# GroES minibinder: point replacements on a three-helix design

Target: co-chaperonin GroES (possibly one domain of it), sequence MNLKPLGDRIVIKILEAEEKTESGIVLPEKAKEKPQEGEVVAVGSGKTLDDGSKVEPEVKAGDKVVYSKFAGNEVEVDGEEYLIMRQDDILAVIE

Binder: minibinder, starting sequence GREEVIRRLYETAEELEDFGEEFLEKIERIRDKRARKVAEKEFEDLENLFNRAQFYYRKVEEGAPLRRARRTIENAQDLIEIIKEEFFN

The two are predicted to dock like this:
Amino acid sequence: MNLKPLGDRIVIKILEAEEKTESGIVLPEKAKEKPQEGEVVAVGSGKTLDDGSKVEPEVKAGDKVVYSKFAGNEVEVDGEEYLIMRQDDILAVIE
Amino acid sequence: GREEVIRRLYETAEELEDFGEEFLEKIERIRDKRARKVAEKEFEDLENLFNRAQFYYRKVEEGAPLRRARRTIENAQDLIEIIKEEFFN
């Protein structure tokens, strides 16, 4: 099943970080400040500005990105979990 | 453990909902355009975290890993504190 985001929305699959050390040590306070990483699964057609013009997405399917840790709404499609967020919530593409 | 994370997710969702209602009342009184736009974006972020907490509540009950649930709890606490510092002082 395909999920097609509308407008400037981007569909992200969360990339799993290592969950714990072998000893289960609680990660340092600084670890909670790291942005989330995800892989772009789908992109919308772009944002329509107030003057009617369109801005094309700056990301494409397959890109690895970092995004705002507060952003995105969860959806489940065919047993897989995704986030849908606006492009402004994506901070950078990881090359 | 798992039972602790489930309890914290439930509490986090309740806190997000209650704080969100309080924040909406504050937003209605903001006249400065820049401040209001920031507040509205942060309210959207609160709503996103509320939905994430409810989503992970169900998933963790089903046996899913706990990392994303714990991160959601931490992110919710962080955002509430940020908003309190920005708009409630």
């Amino acid at each position: 099943m395909n999920l097609k985001p509308l407008g400037d929305r981007i569909v992200i699959k969360i990339l799993e970080a290592e969950e714990k050390t072998e000893s289960g040590i609680v990660l340092p306070e600084k670890a909670k400040e790291k942005p989330q990483e995800g892989e772009v699964v789908a992109v919308g057609s772009g944002k329509t500005l107030d003057d009617g013009s369109k801005v094309e997405p700056e990301v494409k399917a397959g890109d690895k990105v970092v995004y705002s840790k507060f952003a995105g709404n969860e959806v489940e499609v065919d047993g897989e979990e995704y986030l849908i967020m606006r492009q402004d919530d994506i901070l950078a593409v990881i090359e | 453990g798992r039972e602790e994370v489930i309890r914290r997710l439930y509490e986090t969702a309740e806190e997000l909902e209650d704080f969100g209602e309080e924040f909406l009342e504050k937003i209605e009184r903001i006249r400065d355009k820049r401040a209001r736009k920031v507040a509205e974006k942060e309210f959207e972020d609160l709503e996103n975290l509320f939905n994430r907490a409810q989503f992970y509540y169900r998933k963790v009950e089903e046996g899913a890993p706990l990392r994303r649930a714990r991160r959601t709890i931490e992110n919710a606490q962080d955002l509430i504190e940020i908003i309190k510092e920005e708009f409630f002082n």

Everything below, structures and outcomes alike, was computed by a model that scores the interface; nothing was measured.

## Asparagine 48 to glutamine

The first mutant changed helix 2 of the binder, replacing asparagine 48 with glutamine. Asn48 had rested against Gly72 of the target. Regarding the target, the Asn48-to-glutamine mutant was predicted to be as good a binder as the parent sequence, which therefore stayed as it was. Gln48 lay against Ala71 and Gly72 and added a side-chain hydrogen bond to the backbone of Gly72. Both residues are neutral amides, so the change in chemistry was small, which may be why the extra bond did not register.

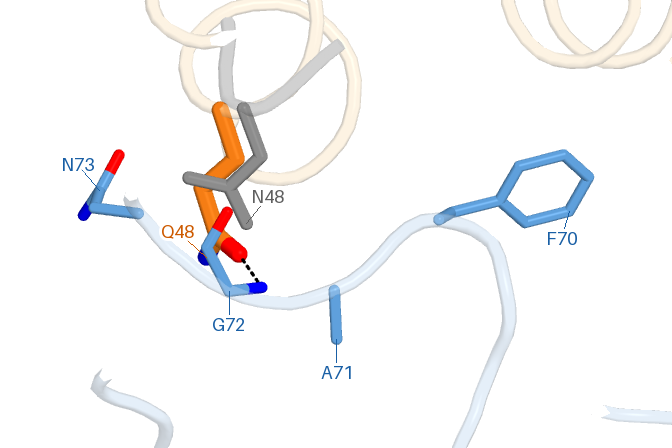
Close-up of asparagine 48 to glutamine, with the old side chain in gray, the new one in orange and target residues Phe70, Ala71, Gly72 and Asn73 in blue. In every panel, a dashed line is a polar contact in that particular model; the text counts only contacts that most of the models share.

## Aspartate 45 to asparagine

Aspartate 45, also on helix 2, became asparagine. In the parent sequence, Asp45 sat against the ring of the target's Phe70. With asparagine 45, this binder was predicted to grip the target about the same, and the replacement was not carried forward. Asn45 kept the contact with Phe70, while the binder's Arg71, on helix 3, lost its hydrogen bond to the target's Gln36. Phe70 offers no charge to pair with, so removing one from the binder here probably mattered little.

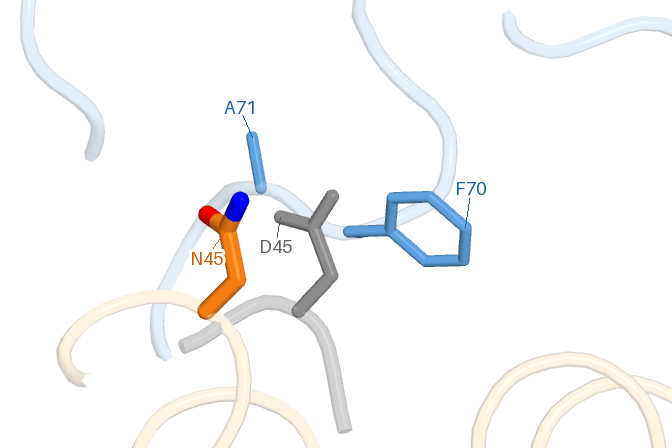
Close-up of aspartate 45 to asparagine, with target residues Phe70 and Ala71.

## Proline 65 to lysine

Proline 65 lies in the loop between helices 2 and 3 and had no lasting contact with the target. It was replaced by lysine. What lysine 65 does to binding, by the model's estimate, is leave it as is, so the parent sequence was kept. The new side chain formed a salt bridge with the target's Glu81, and the binder's Lys59 gained one to the same residue. Arg71 again lost its bond to Gln36. Lysine suits an acidic neighbor, but a loop position at the rim may add little; the contacts alone don't settle it.

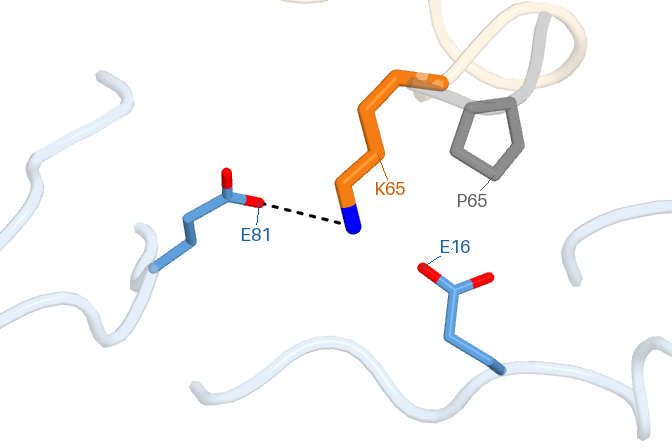
Close-up of proline 65 to lysine, the old binder laid onto the new pose, with target residues Glu16 and Glu81.

## Arginine 67 to alanine

Arginine 67, near the start of helix 3, was cut back to alanine. Arg67 had lain along the target's Glu19. For the alanine 67 mutant, the interface with the target was predicted to bind no differently, and the parent sequence stood. Ala67 made no lasting contact, and the Arg71 bond to Gln36 was lost as well. The long basic side chain had no firm salt bridge in the parent, so there was probably little to lose.

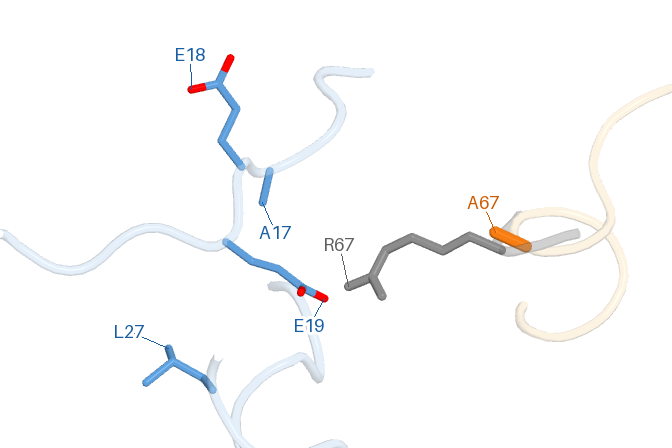
Close-up of arginine 67 to alanine, with target residues Ala17, Glu18, Glu19 and Leu27.

## Proline 65 to asparagine

The loop proline was changed again, this time to asparagine. As before, Pro65 had no steady partner on the target. Asparagine 65 probably makes no difference to binding, according to the prediction, and it was not kept. Asn65 found no steady partner either. A small polar side chain that does not reach the target would be expected to be neutral.

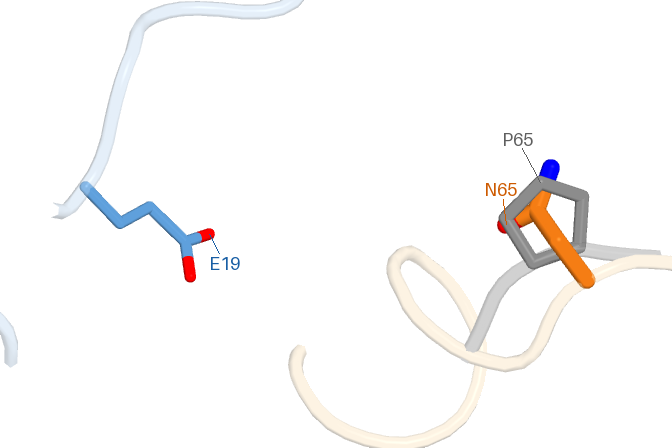
Close-up of proline 65 to asparagine, with target residue Glu19.

## Aspartate 45 to glutamate

Back on helix 2, aspartate 45 was lengthened to glutamate, which keeps the negative charge. Asp45 still rested against the target's Phe70. Regarding the target, the glutamate 45 mutant was predicted to be as good a binder as the parent sequence, which was retained. The model did not settle on a reliable placement for Glu45, so its contacts can't be read. An acid of either length seems to gain nothing special beside an aromatic ring.

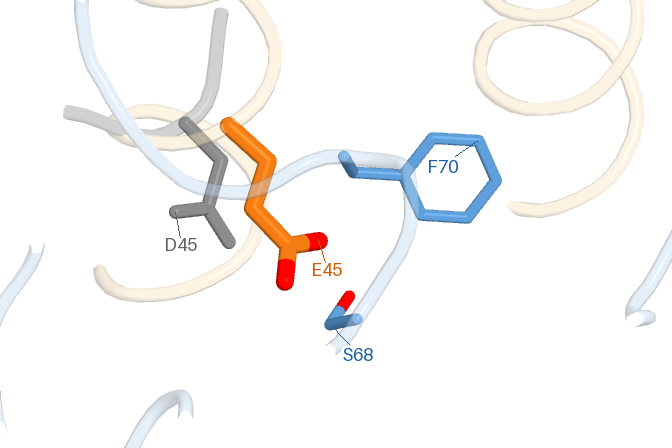
Close-up of aspartate 45 to glutamate, with target residues Ser68 and Phe70.

## Aspartate 78 to glutamine

Aspartate 78, on helix 3, was replaced by glutamine. Asp78 had formed a salt bridge with the target's Lys69 and lain against Phe70. With glutamine 78, this binder was predicted to hold the target about equally well, and the parent sequence was unchanged. The placement of Gln78 was uncertain. Losing the negative charge should rule out the salt bridge to Lys69, yet no penalty appeared, and the contacts do not explain why.

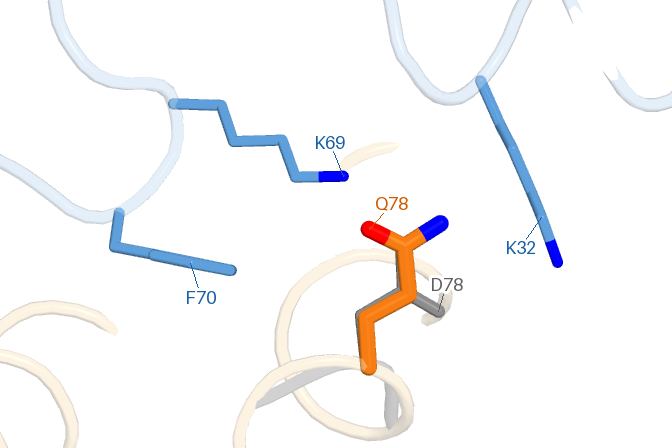
Close-up of aspartate 78 to glutamine, the mutant laid onto the earlier design's pose, with target residues Lys32, Lys69 and Phe70.

## Glutamate 44 to tyrosine

Glutamate 44 sits at the edge of the interface on helix 2, where it only just approached the target's Arg86. It became tyrosine. What tyrosine 44 does to binding is, in the prediction, leave it as is; the replacement was dropped. Tyr44 came marginally near Arg86 and Asp89, and Arg71 lost its bond to Gln36. A large ring helps only where it has a surface to cover, and here it seems to have found little.

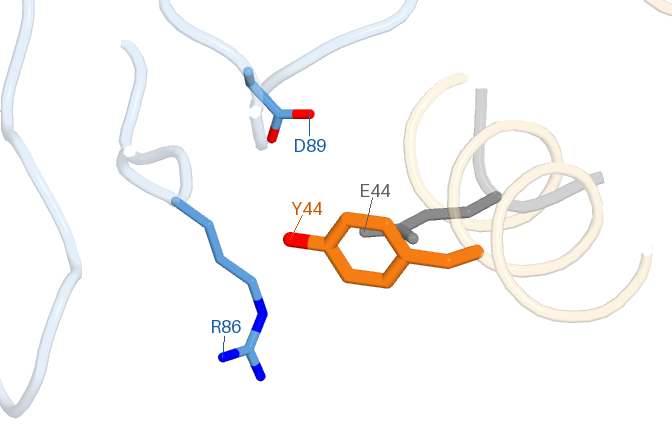
Close-up of glutamate 44 to tyrosine, with target residues Arg86 and Asp89.

## Arginine 52 to glutamate

Arginine 52 is in the middle of helix 2. Its side chain hydrogen-bonded to the backbone of the target's Lys69 and Ala71 and lay along Glu74. It was replaced by glutamate, reversing the charge. For the glutamate 52 mutant, the interface with the target was predicted to bind worse, and the parent sequence was kept. The model gave no dependable position for Glu52. The likely reason is charge: an acid facing the target's Glu74 would be repelled, where arginine was attracted.

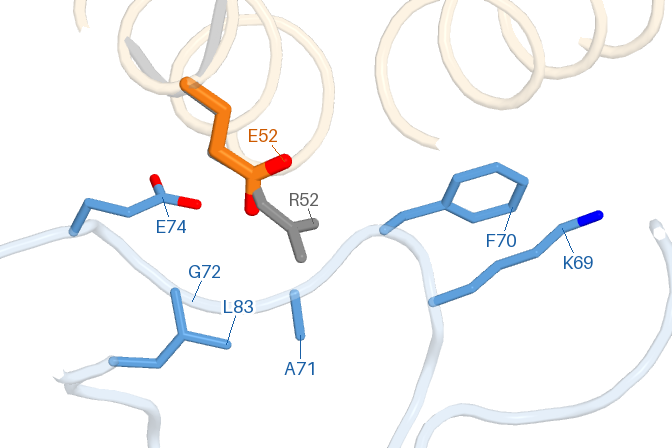
Close-up of arginine 52 to glutamate, the mutant laid onto the earlier design's pose, with target residues Lys69, Phe70, Ala71, Gly72, Glu74 and Leu83.

## Aspartate 45 to tyrosine

Position 45 was changed once more, from aspartate to tyrosine. Asp45 had touched only Phe70 of the target. Tyrosine 45 probably improves binding, by the model's ranking, and it was carried forward into a new parent sequence. Tyr45 covered Phe70 and Ala71 and hydrogen-bonded to Asp89. Nearby, the binder's Lys41 gained a salt bridge with Asp88 and Asn48 a side-chain bond to the backbone of Phe70, although the binder's Glu44 now sat close to the like-charged Asp89. Asparagine and glutamate had brought no gain here, so the aromatic ring, perhaps with its hydroxyl, is the likely source.

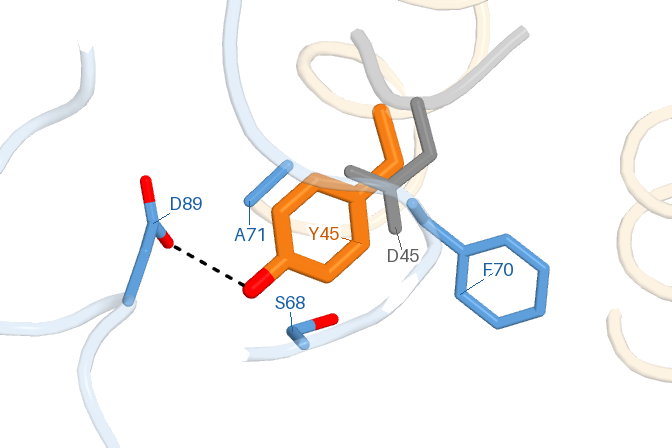
Close-up of aspartate 45 to tyrosine, with target residues Ser68, Phe70, Ala71 and Asp89.

## Aspartate 18 to glutamate

Aspartate 18 is on helix 1, with no steady contact to the target. It was lengthened to glutamate. Regarding the target, the glutamate 18 mutant was predicted to be as good a binder as the parent sequence, now the one carrying Tyr45, and it was not adopted. Glu18 made no steady contact either. With the same charge and no partner within reach, a neutral result is unsurprising.

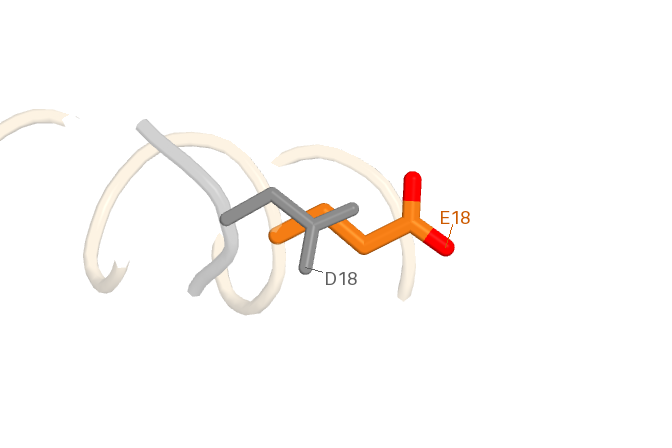
Close-up of aspartate 18 to glutamate, with no target residue close enough to be drawn.

## Tyrosine 56 to arginine

Tyrosine 56, on helix 2, hydrogen-bonded to the target's Glu74 and lay against it. It was replaced by arginine. With arginine 56, this binder was predicted to grip the target far better, and the replacement joined Tyr45 in the parent sequence. Arg56 formed salt bridges with Glu74 and Glu81. The binder's Arg52 also gained a salt bridge with Glu74, while losing its bond to the backbone of Lys69, and Phe55 reached Val75. A positive charge between two acids probably suits this patch better than a neutral ring.

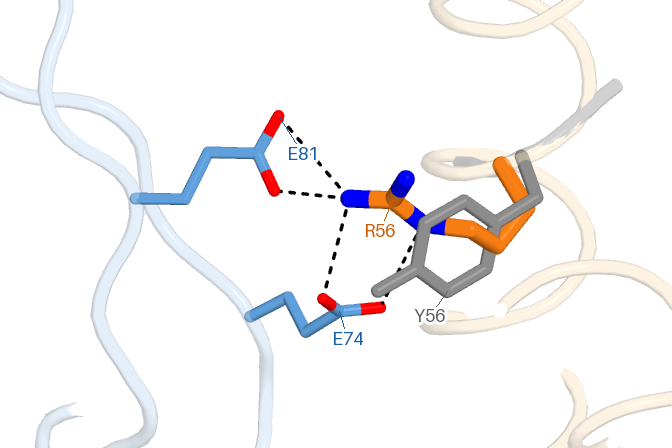
Close-up of tyrosine 56 to arginine, with target residues Glu74 and Glu81.

## Asparagine 48 to arginine

In the current parent sequence, asparagine 48 hydrogen-bonded to the backbone of the target's Phe70 and rested on Gly72. It was replaced by arginine. What arginine 48 does to binding, the model predicts, is weaken it greatly, so Asn48 stayed. Arg48 made only marginal contact with Phe70, Gly72 and Asn73, and the old hydrogen bond was gone. Glu44 also moved out of its close approach to Asp89, which did not rescue the mutant. Arginine is bulky and charged, and it found no acidic partner here.

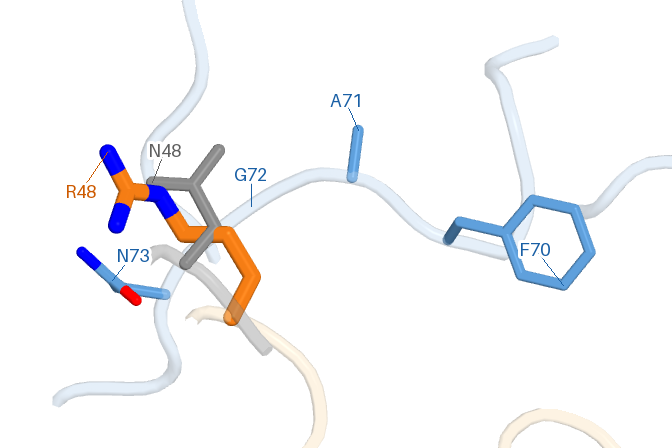
Close-up of asparagine 48 to arginine, with target residues Phe70, Ala71, Gly72 and Asn73.

## Lysine 41 to isoleucine

Lysine 41, toward the start of helix 2, held salt bridges with the target's Asp88 and Asp89. It became isoleucine. For the isoleucine 41 mutant, the interface with the target was predicted to bind worse, and Lys41 was retained. Ile41 had no lasting contact with the target. A greasy side chain cannot pair with two aspartates, so the lost charge is the probable cause.

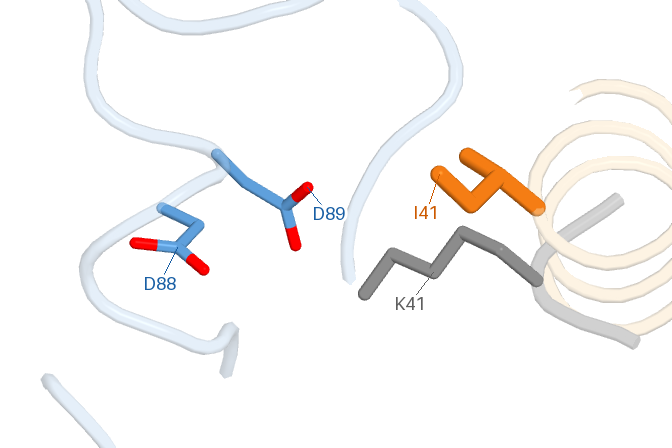
Close-up of lysine 41 to isoleucine, with target residues Asp88 and Asp89.

## Arginine 67 to tyrosine

Arginine 67, which now passed only loosely by the target's Glu16, Ala17, Glu19 and Lys32, was replaced by tyrosine. Tyrosine 67 probably makes no difference to binding, in the model's view, and the parent sequence stayed put. Tyr67 hydrogen-bonded to Glu16 and lay against Glu29, and the binder's Arg70 gained a salt bridge with Glu29. Why these additions brought no predicted benefit is not evident from the contacts.

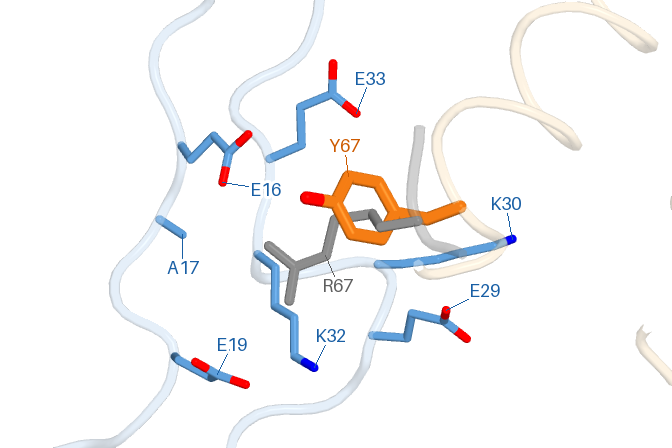
Close-up of arginine 67 to tyrosine, with target residues Glu16, Ala17, Glu19, Glu29, Lys30, Lys32 and Glu33.

## Asparagine 48 to glutamine, on the newer parent

The replacement of asparagine 48 by glutamine was repeated, now alongside Tyr45 and Arg56. Asn48 still bonded to the backbone of the target's Phe70 and touched Gly72. Regarding the target, the glutamine 48 mutant was this time predicted to be a better binder than the parent sequence, and it was carried forward. Gln48 hydrogen-bonded to the backbone of Gly72 and rested on it, Arg52 also reached Gly72, and Glu44 no longer crowded Asp89. A longer, uncharged amide seems to fit here, but the same bond brought no gain in the original background, so the benefit appears to depend on the surrounding residues.

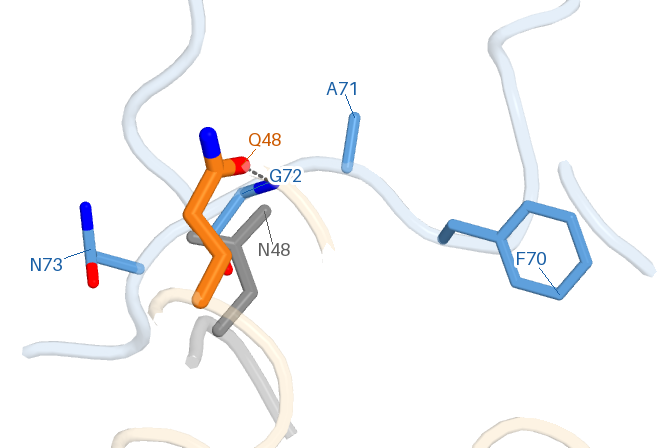
Close-up of asparagine 48 to glutamine in the newer parent, with target residues Phe70, Ala71, Gly72 and Asn73.

## Phenylalanine 55 to tyrosine

Phenylalanine 55, on helix 2, lay across the target's Glu74, Val75 and Glu76. It was replaced by tyrosine, which adds a hydroxyl. With tyrosine 55, this binder was predicted to hold the target about as well as before, and Phe55 was kept. Tyr55 touched Glu74 and Glu81 and hydrogen-bonded to Glu81. Arg52 regained its bond to the backbone of Lys69 but lost its salt bridge with Glu74 and its contacts with Gly72 and Leu83. The gains and losses may simply have balanced.

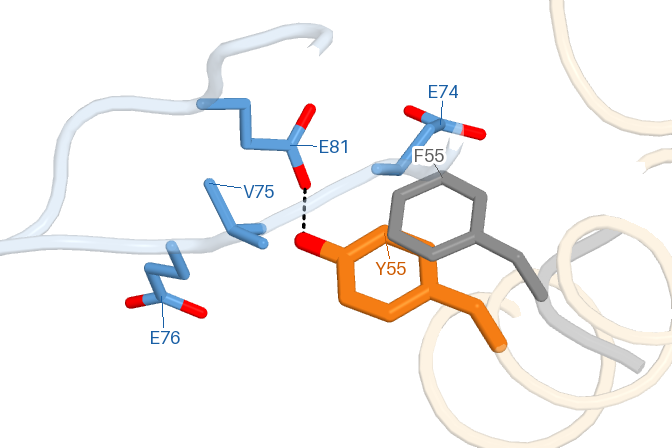
Close-up of phenylalanine 55 to tyrosine, with target residues Glu74, Val75, Glu76 and Glu81.

## The final sequence

The best design carries tyrosine 45, glutamine 48 and arginine 56, and is predicted to bind far better than the starting design. The model is confident of its interface.

Final binder sequence: GREEVIRRLYETAEELEDFGEEFLEKIERIRDKRARKVAEKEFEYLEQLFNRAQFRYRKVEEGAPLRRARRTIENAQDLIEIIKEEFFN

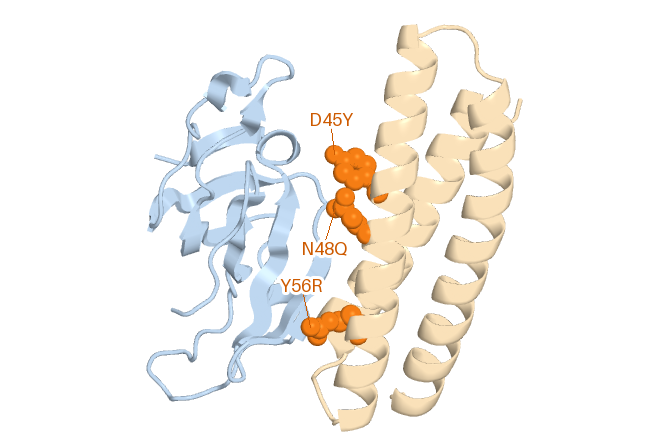
The whole final complex, target in pale blue and binder in pale orange, with the side chains that differ from the start shown as orange spheres.

## What GroES wants from a binder here

The predictions favor a helix 2 that matches two features of the target: an acidic surface and the exposed ring of Phe70. Basic side chains belong opposite the acids. Lys41 faces Asp89, Arg52 and Arg56 face Glu74, and Arg56 also reaches Glu81. Reversing the charge at 52 or removing it at 41 was predicted to hurt. Lys59 and Arg68 make similar salt bridges, with Glu76 and Glu81 and with Glu16 and Glu81, but neither was tested.

Position 45 favors an aromatic residue over Phe70, and tyrosine can also bond to Asp89. Small polar or acidic side chains there were merely neutral. Leu79 and Ile82 on helix 3 also cover Phe70 and look worth keeping, though they too went untested. Position 48 wants a neutral amide near Gly72, and arginine should be avoided. Position 55 accepted either phenylalanine or tyrosine.

Positions 18, 44, 65 and 67 tolerated every change tried, so they are poor places to look for large gains. Position 78 tolerated glutamine despite its apparent salt bridge, a reminder that a visible contact isn't always a valuable one. Most of these neutral results came from the starting background, and glutamine 48 shows that a neutral replacement can be worth repeating once its neighbors have changed.